The target was a ferritin heavy chain A-like protein from Marmota. The site was a largely helical surface with a stretch of loop beside it, and the binder was a nanobody of 117 residues.

Target sequence: MAEQEEEEENKGPISEECIAPINQLAARQLHMGDAYLFMASCYKEEMEIPCFVIFFEDQAEVKRFQAKRFIRYLRKRQGTVCLPNIERPEIGNWGNAIEALTSALQMENVITKNLEDLNTLATNANDAGLLKFLKDFLIKQKRNTDYLELQISYEHQSEEMRRQETSEMTS

Starting nanobody: QVQLQESGGGLVQPGGSLRLSCAASGSDFSVSPMGWYRQAPGKQREPVAISLNETRSSYAEPVKGRFTISRDNAQNKVYLQMNSLKPEDTAVYYCWLVGDDVLRFSWGQGTQVTVSS

Predicted starting complex, target first:
Amino acid sequence: MAEQEEEEENKGPISEECIAPINQLAARQLHMGDAYLFMASCYKEEMEIPCFVIFFEDQAEVKRFQAKRFIRYLRKRQGTVCLPNIERPEIGNWGNAIEALTSALQMENVITKNLEDLNTLATNANDAGLLKFLKDFLIKQKRNTDYLELQISYEHQSEEMRRQETSEMTS
Amino acid sequence: QVQLQESGGGLVQPGGSLRLSCAASGSDFSVSPMGWYRQAPGKQREPVAISLNETRSSYAEPVKGRFTISRDNAQNKVYLQMNSLKPEDTAVYYCWLVGDDVLRFSWGQGTQVTVSS
Repeated sequence: MAEQEEEEENKGPISEECIAPINQLAARQLHMGDAYLFMASCYKEEMEIPCFVIFFEDQAEVKRFQAKRFIRYLRKRQGTVCLPNIERPEIGNWGNAIEALTSALQMENVITKNLEDLNTLATNANDAGLLKFLKDFLIKQKRNTDYLELQISYEHQSEEMRRQETSEMTS
Repeated sequence: QVQLQESGGGLVQPGGSLRLSCAASGSDFSVSPMGWYRQAPGKQREPVAISLNETRSSYAEPVKGRFTISRDNAQNKVYLQMNSLKPEDTAVYYCWLVGDDVLRFSWGQGTQVTVSS
């Protein structure tokens, strides 16, 4: 097995142009964790869609874990950890599950774009260690956005059926 | 900050077609979900179509097969092609997107679509 793979591929300092993007990704992941936890709190109070409360709580922990991995990797590659200040997102009132899930998808799409941009930088720098590190995140990110997109589509259809049932009750 | 401008509404006979357009400005929205809601007189605003990404879209059941959402990320535009229009499609159609504030929808002013003989 490739017991030396990570240590050998990660020898030497990280390319200078990759330091700020990695710090930004770590900071965005922490910030997104806070946003997910807030979403879970709002739905817990409403009690409309309990399965999404659990999902948002789980995603908050996943994002904190992912941020820790970026910070540890940067330290392993002798990069300076300097998390930028990211303002807390404006706390809005989501009118329904579609709006909350769509806001989550937007946040994940930003992370996907940042990961892809960093992957391009790593390619240009021929940084095999960073490319290997990012591959797992890109795969998981695709899985996450696919799940959100499917849930939005399902809620879109389910919300329409609920509206039809209400209208039939009034006739 | 984010500005949305709808166009393309109007009066059309049943069975006719219209194409709505929405131009977004204020930032790069290439990764933003974008879409259309509508509000008929006396009813609540309801979702119509969502462009989730460049290749995936979601439609409300009453419009499946008749409406098509598309986007032009280079020009920050989203379109709604409406075919086989019915009187029940009469509504104000609103463009929306999730902008820089990922916890809040941004809305346009709306464009009236009237389907009547």

Every structure and every verdict on binding here came from computation, with no experiment behind it. Residues are numbered sequentially along each chain, not by an antibody scheme. Each candidate added mutations to the incumbent, the best design up to that point.

## Candidate 1

S32I, R56N, W96E and L103F were together predicted to destabilize the complex severely. No reliable pose emerged, so only the old contacts could guide an explanation. The binder's R56 had formed salt bridges with target D146 and E149, which neutral asparagine cannot do. Its W96 had rested on target T102, where glutamate may have been costly to bury, and its L103 had lain against target P89 and W94.

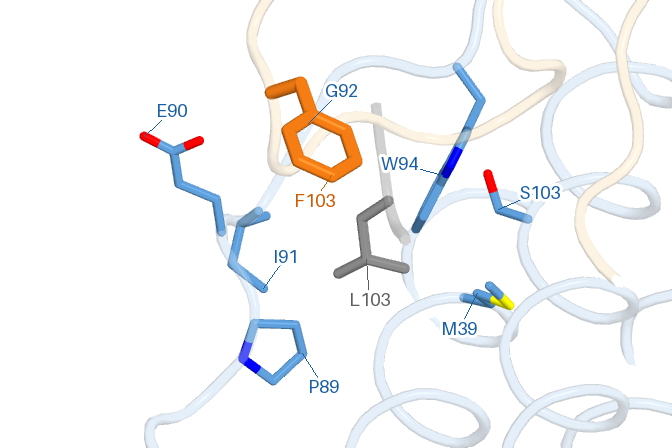
L103F overlaid on the incumbent's pose near target P89 and W94, with the old side chain gray, the new one orange and target residues blue. The close-ups each come from a single predicted structure, whose polar contacts are dashed; the description keeps to bonds found in a majority of the models.

## Candidate 2

S32I with P33R sharply impaired predicted binding, and gave no dependable pose. In CDR1, S32 had only grazed target Q106, but P33 had sat against target T102, L105 and Q106. A long, charged arginine plausibly suited that uncharged patch poorly, although S32I could also have been responsible.

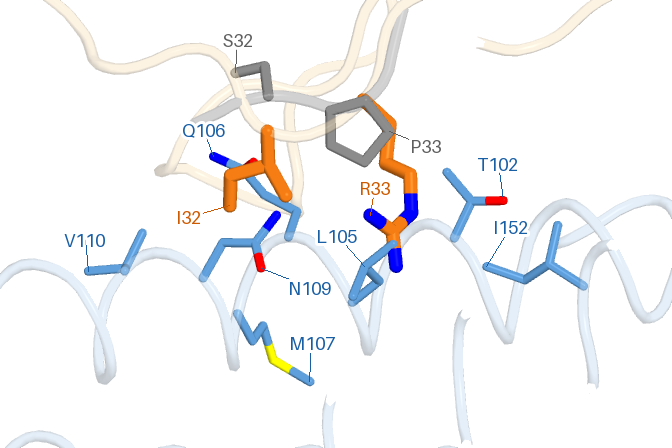
P33R and S32I overlaid on the incumbent's pose near target T102, L105 and Q106.

## Candidate 3

With I50P and Y59H, predicted affinity sank far below the incumbent's, and the nanobody could not be placed with confidence. Both CDR2 residues had faced target H156, I50 closely and Y59 only lightly. Proline lacks a backbone NH, so it may have disturbed the strand as well as that contact.

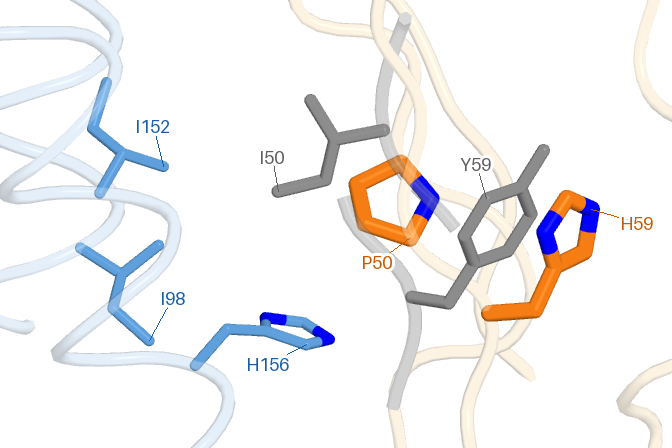
I50P and Y59H near target I152 and H156.

## Candidate 4

Per the model, binding after V31L, S32H, I50Y and Y59L moved steeply downward. The binder's V31 had leaned on target N109 and hydrogen-bonded to it through the backbone. Larger side chains at 31, 32 and 50 might have crowded the interface, but without a trustworthy pose the cause stayed open.

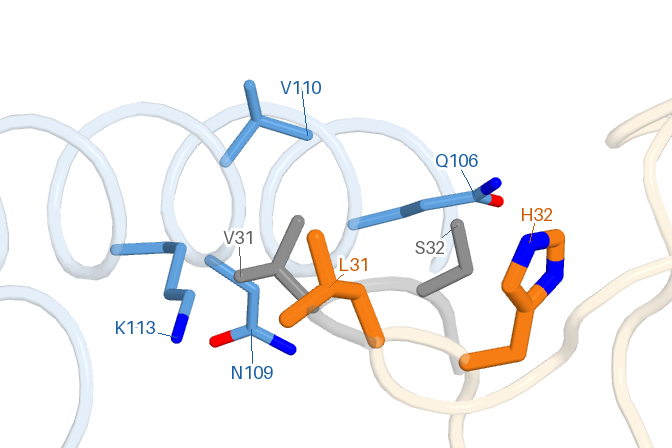
V31L and S32H near target Q106, N109 and K113.

## Candidate 5

The variant with P33I, S58T, D101Y and V102T was predicted to be affinity-enhancing, and it became the incumbent. I33 kept proline's contacts with target T102, L105 and Q106. T58 still touched target S153 and now hydrogen-bonded to it, where serine had bonded to target H156.

In CDR3, D101 had just brushed target E90, a like charge, whereas Y101 spread against target R28, P89 and V110. The binder's new T102 only skimmed the target's loop. Elsewhere, L103 gained contact with target S103, and V31 lost its bond to target N109. The broad tyrosine ring was an attractive explanation, but no mutation was tested alone.

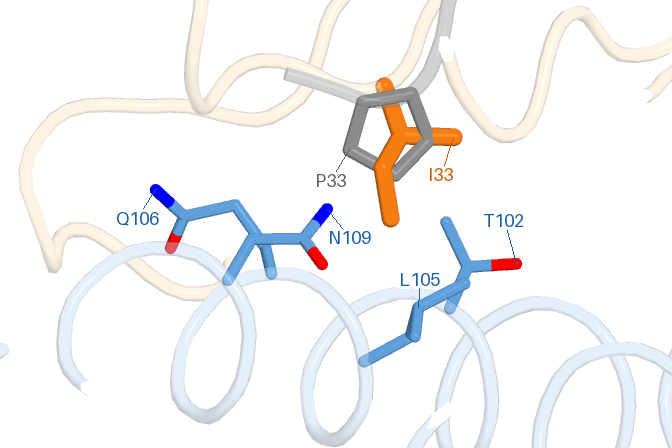
P33I beside target T102, L105 and Q106.

## Candidate 6

L52F with Y59R was likely neutral for predicted binding, and neither was kept. F52 covered target L105, E149 and I152 just as leucine had, suggesting room for either hydrophobic side chain. R59 remained as peripheral to target H156 as tyrosine had been. The binder's N53 lost its hydrogen bond to target E149, with no evident net cost.

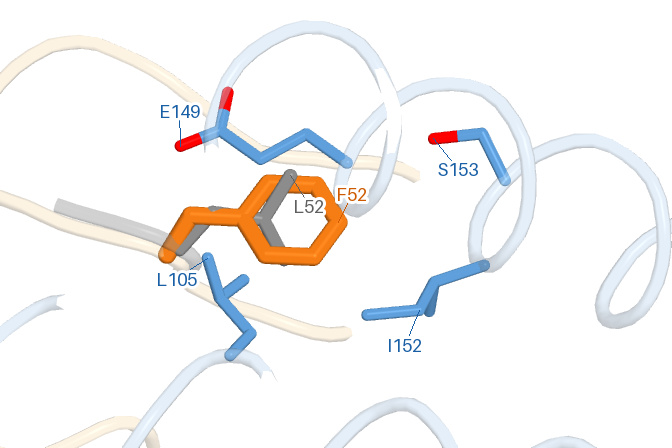
L52F beside target L105, E149 and I152.

## Candidate 7

V31T, Y59Q, V98Q and F105Q were predicted to destabilize the complex. T31 kept valine's contact with target K113, left V110 and gained a backbone hydrogen bond to Q106. Q59 stayed marginal, while Q98 moved from target Q106 to a hydrogen bond with S103. Q105 abandoned the surface of target E99 and T102 that phenylalanine had covered.

Elsewhere, the binder's R104 gained a salt bridge to target E87, and its E46 lost contact with target R163. The new polar bonds apparently did not repay the lost packing.

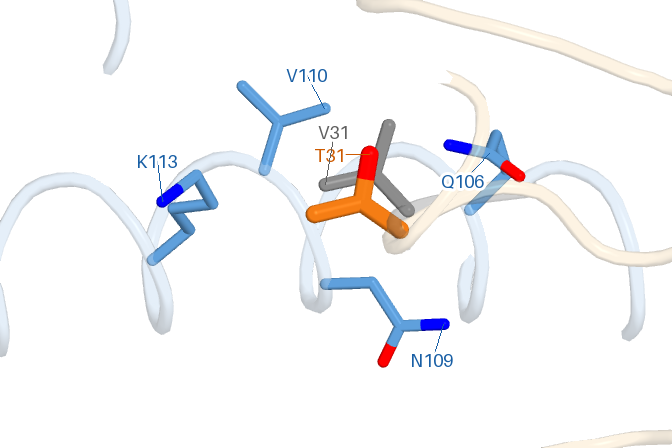
V31T near target Q106, V110 and K113.

## Candidate 8

T102L with R104L greatly weakened modelled binding, leaving no credible pose. The binder's T102 had been at the fringe of the interface, but R104 had lain along target E90 and formed a salt bridge with it. Leucine offered that acid no counter-charge, a plausible reason for the drop.

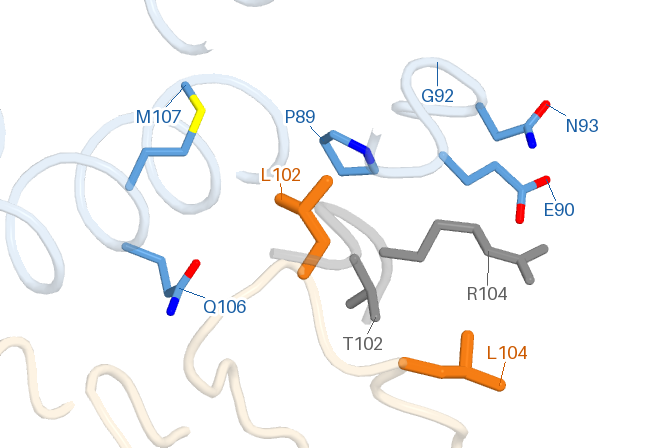
T102L and R104L overlaid on the incumbent's pose near target P89 and E90.

## Candidate 9

With I50Y, R56I, T58G and D100I, computed affinity fell below the incumbent's. Y50 reached target I152 as well as H156, and I100 found target V110. However, I56 merely rested on target E149, without arginine's salt bridges to D146 and E149. G58 lost hold of target S153, and the binder's L103 slipped off target S103. Added hydrophobic contact seemed a poor trade for those CDR2 polar bonds.

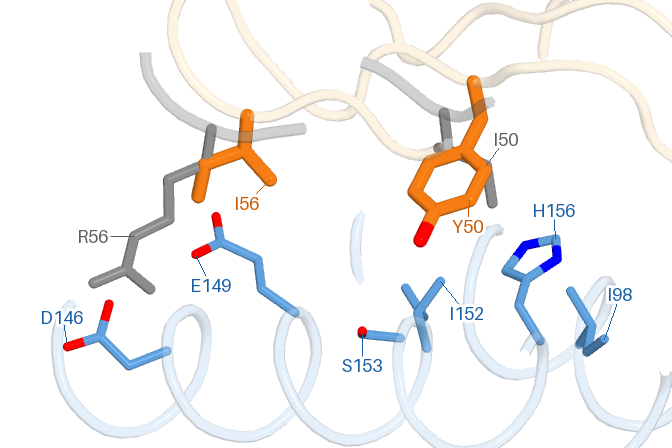
I50Y and R56I near target D146, E149, I152 and H156.

## Candidate 10

After V98L and R104F, modelled binding moved far downward, and no convincing pose remained. V98 had nestled against target Q106, where a longer leucine might not have fitted. The salt bridge from R104 to target E90 was again removed, and an aromatic ring could not supply the missing charge.

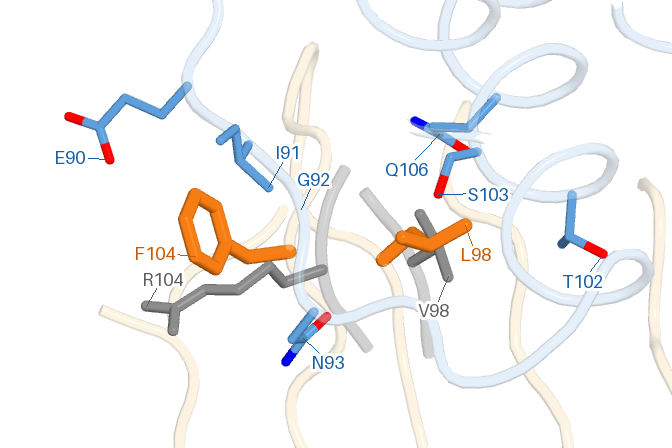
R104F and V98L near target E90, S103 and Q106.

## Candidate 11

The L52F, T58G, G99D and T102I variant was predicted to be strongly affinity-lowering, with its pose unresolved. F52 had been tolerated earlier, which pointed toward the other changes. G58 gave up the hydroxyl suited to target S153, and D99 put a charge near target Q106 while removing glycine's flexibility. The binder's position 102, barely in contact before, offered little clue.

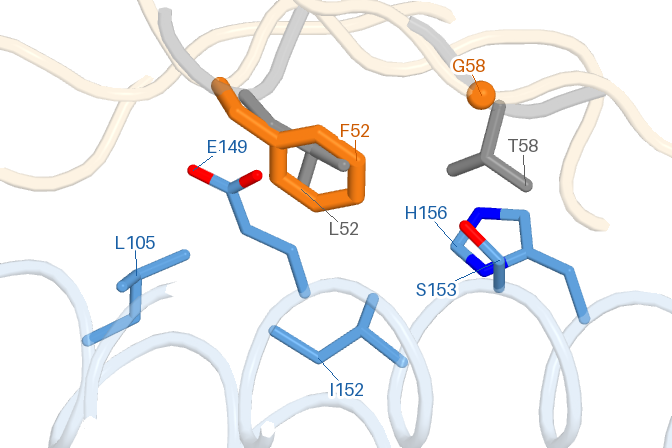
L52F and T58G near target L105, E149, I152 and S153.

## Candidate 12

N53S, T58S, V98P and Y101D were likely very detrimental to predicted binding, and no firm pose was found. Two were reversions, including the loss of the tyrosine that had covered target R28, P89 and V110. Serine at 53 may have been too short to keep asparagine's bond to target E149, and proline at 98 may have distorted CDR3.

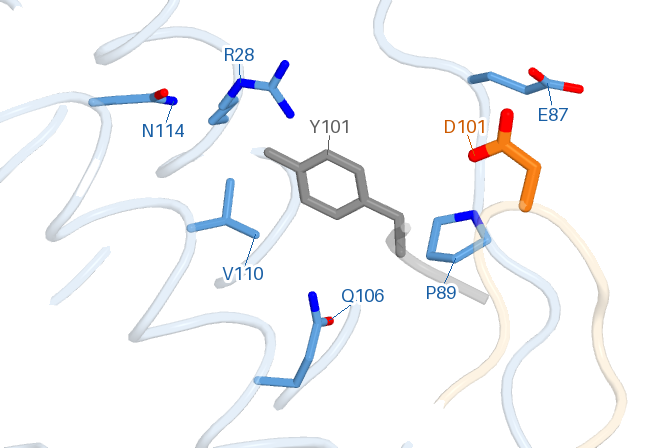
Y101D overlaid on the incumbent's pose near target R28, P89 and V110.

## Candidate 13

I33N with T58H was predicted to destabilize the complex heavily, and the placement was uncertain. Polar asparagine replaced isoleucine against target T102, L105 and Q106, echoing the earlier arginine at a spot that seemed to prefer nonpolar residues. Histidine may also have been too bulky for threonine's place against target S153.

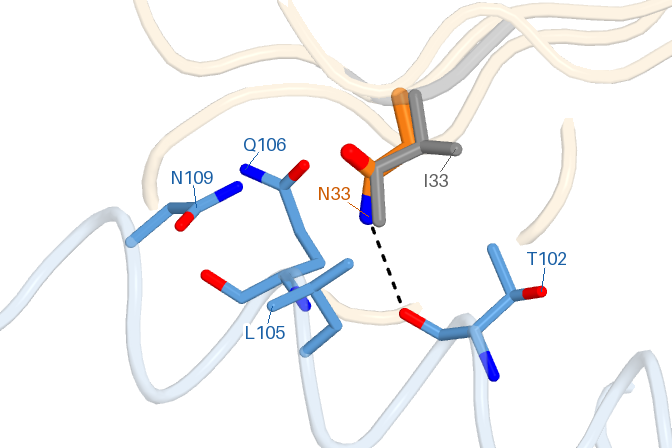
I33N beside target T102, L105 and Q106.

## Candidate 14

R56S, Y101F, T102I and L103I badly impaired computed binding, again without a reliable pose. Serine could not reproduce the salt bridges of R56 to target D146 and E149. The CDR3 changes were subtler, but F101 lacked a hydroxyl, and I103 altered the shape that had fitted target P89, S103 and M107. Their shares could not be separated.

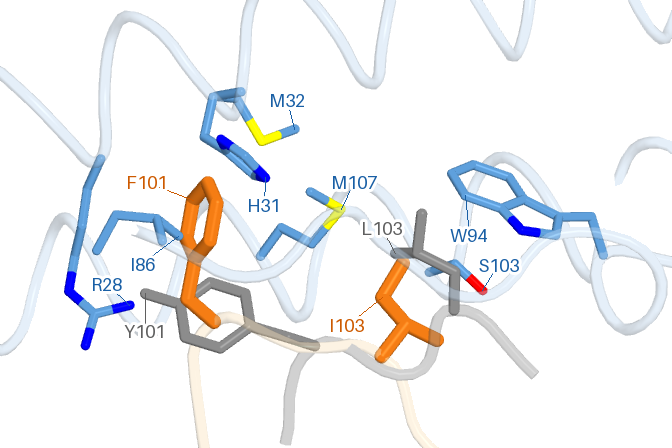
Y101F and L103I near target R28, W94, S103 and M107.

## Candidate 15

With V31I and D100P, predicted affinity rose far above the incumbent's, and both mutations were kept. I31 retained valine's contact with target K113, left V110 and gained a backbone hydrogen bond to Q106. P100 only brushed target Q106 and V110, and the binder's L103 lost contact with target S103.

These contacts did not explain so large a gain, especially as T31 had made the same backbone bond. Proline may have stiffened CDR3 in a useful shape, or isoleucine may have better suited the aliphatic stem of target K113.

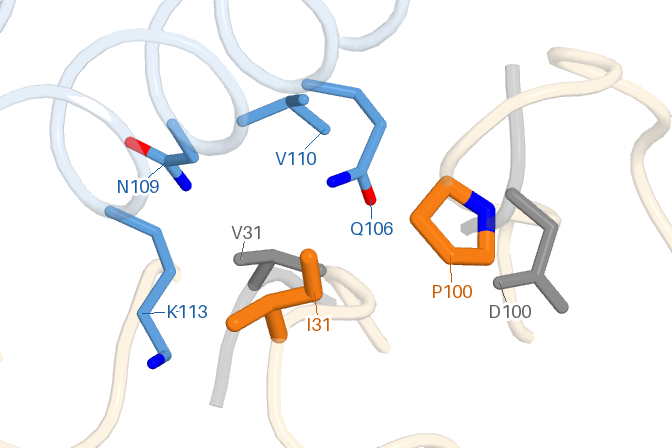
V31I and D100P near target Q106, V110 and K113.

## What the predictions favored

Candidate 15 was the best overall, with a confidently modelled interface and far better predicted binding than the start. It carried V31I, P33I, S58T, D100P, D101Y and V102T.

Final nanobody: QVQLQESGGGLVQPGGSLRLSCAASGSDFSISIMGWYRQAPGKQREPVAISLNETRSTYAEPVKGRFTISRDNAQNKVYLQMNSLKPEDTAVYYCWLVGPYTLRFSWGQGTQVTVSS

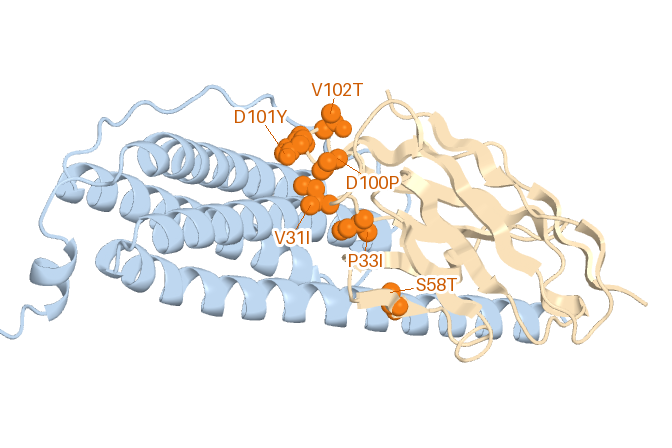
The final complex, with the target pale blue, the binder pale orange and the side chains that differ from the start as orange spheres.

Because mutations always came in groups, the preferences at single positions remained inferences. The predictions favored nonpolar packing on the target's helix from E99 to K113, supplied by the binder's I31, I33, W96, V98 and F105. They also favored tyrosine at binder position 101 against target R28 and V110, with proline before it and leucine at 103 against target P89 and M107.

The target's acids appeared to want positive partners: binder R56 for D146 and E149, and binder R104 for E90. In CDR2, the predictions favored a small hydroxyl residue, threonine, at 58 facing target S153, and accepted leucine or phenylalanine at 52 over target L105 and I152. They argued against removing either arginine, putting polar or charged residues at 33, 96 or 105, and placing proline at 50 or 98.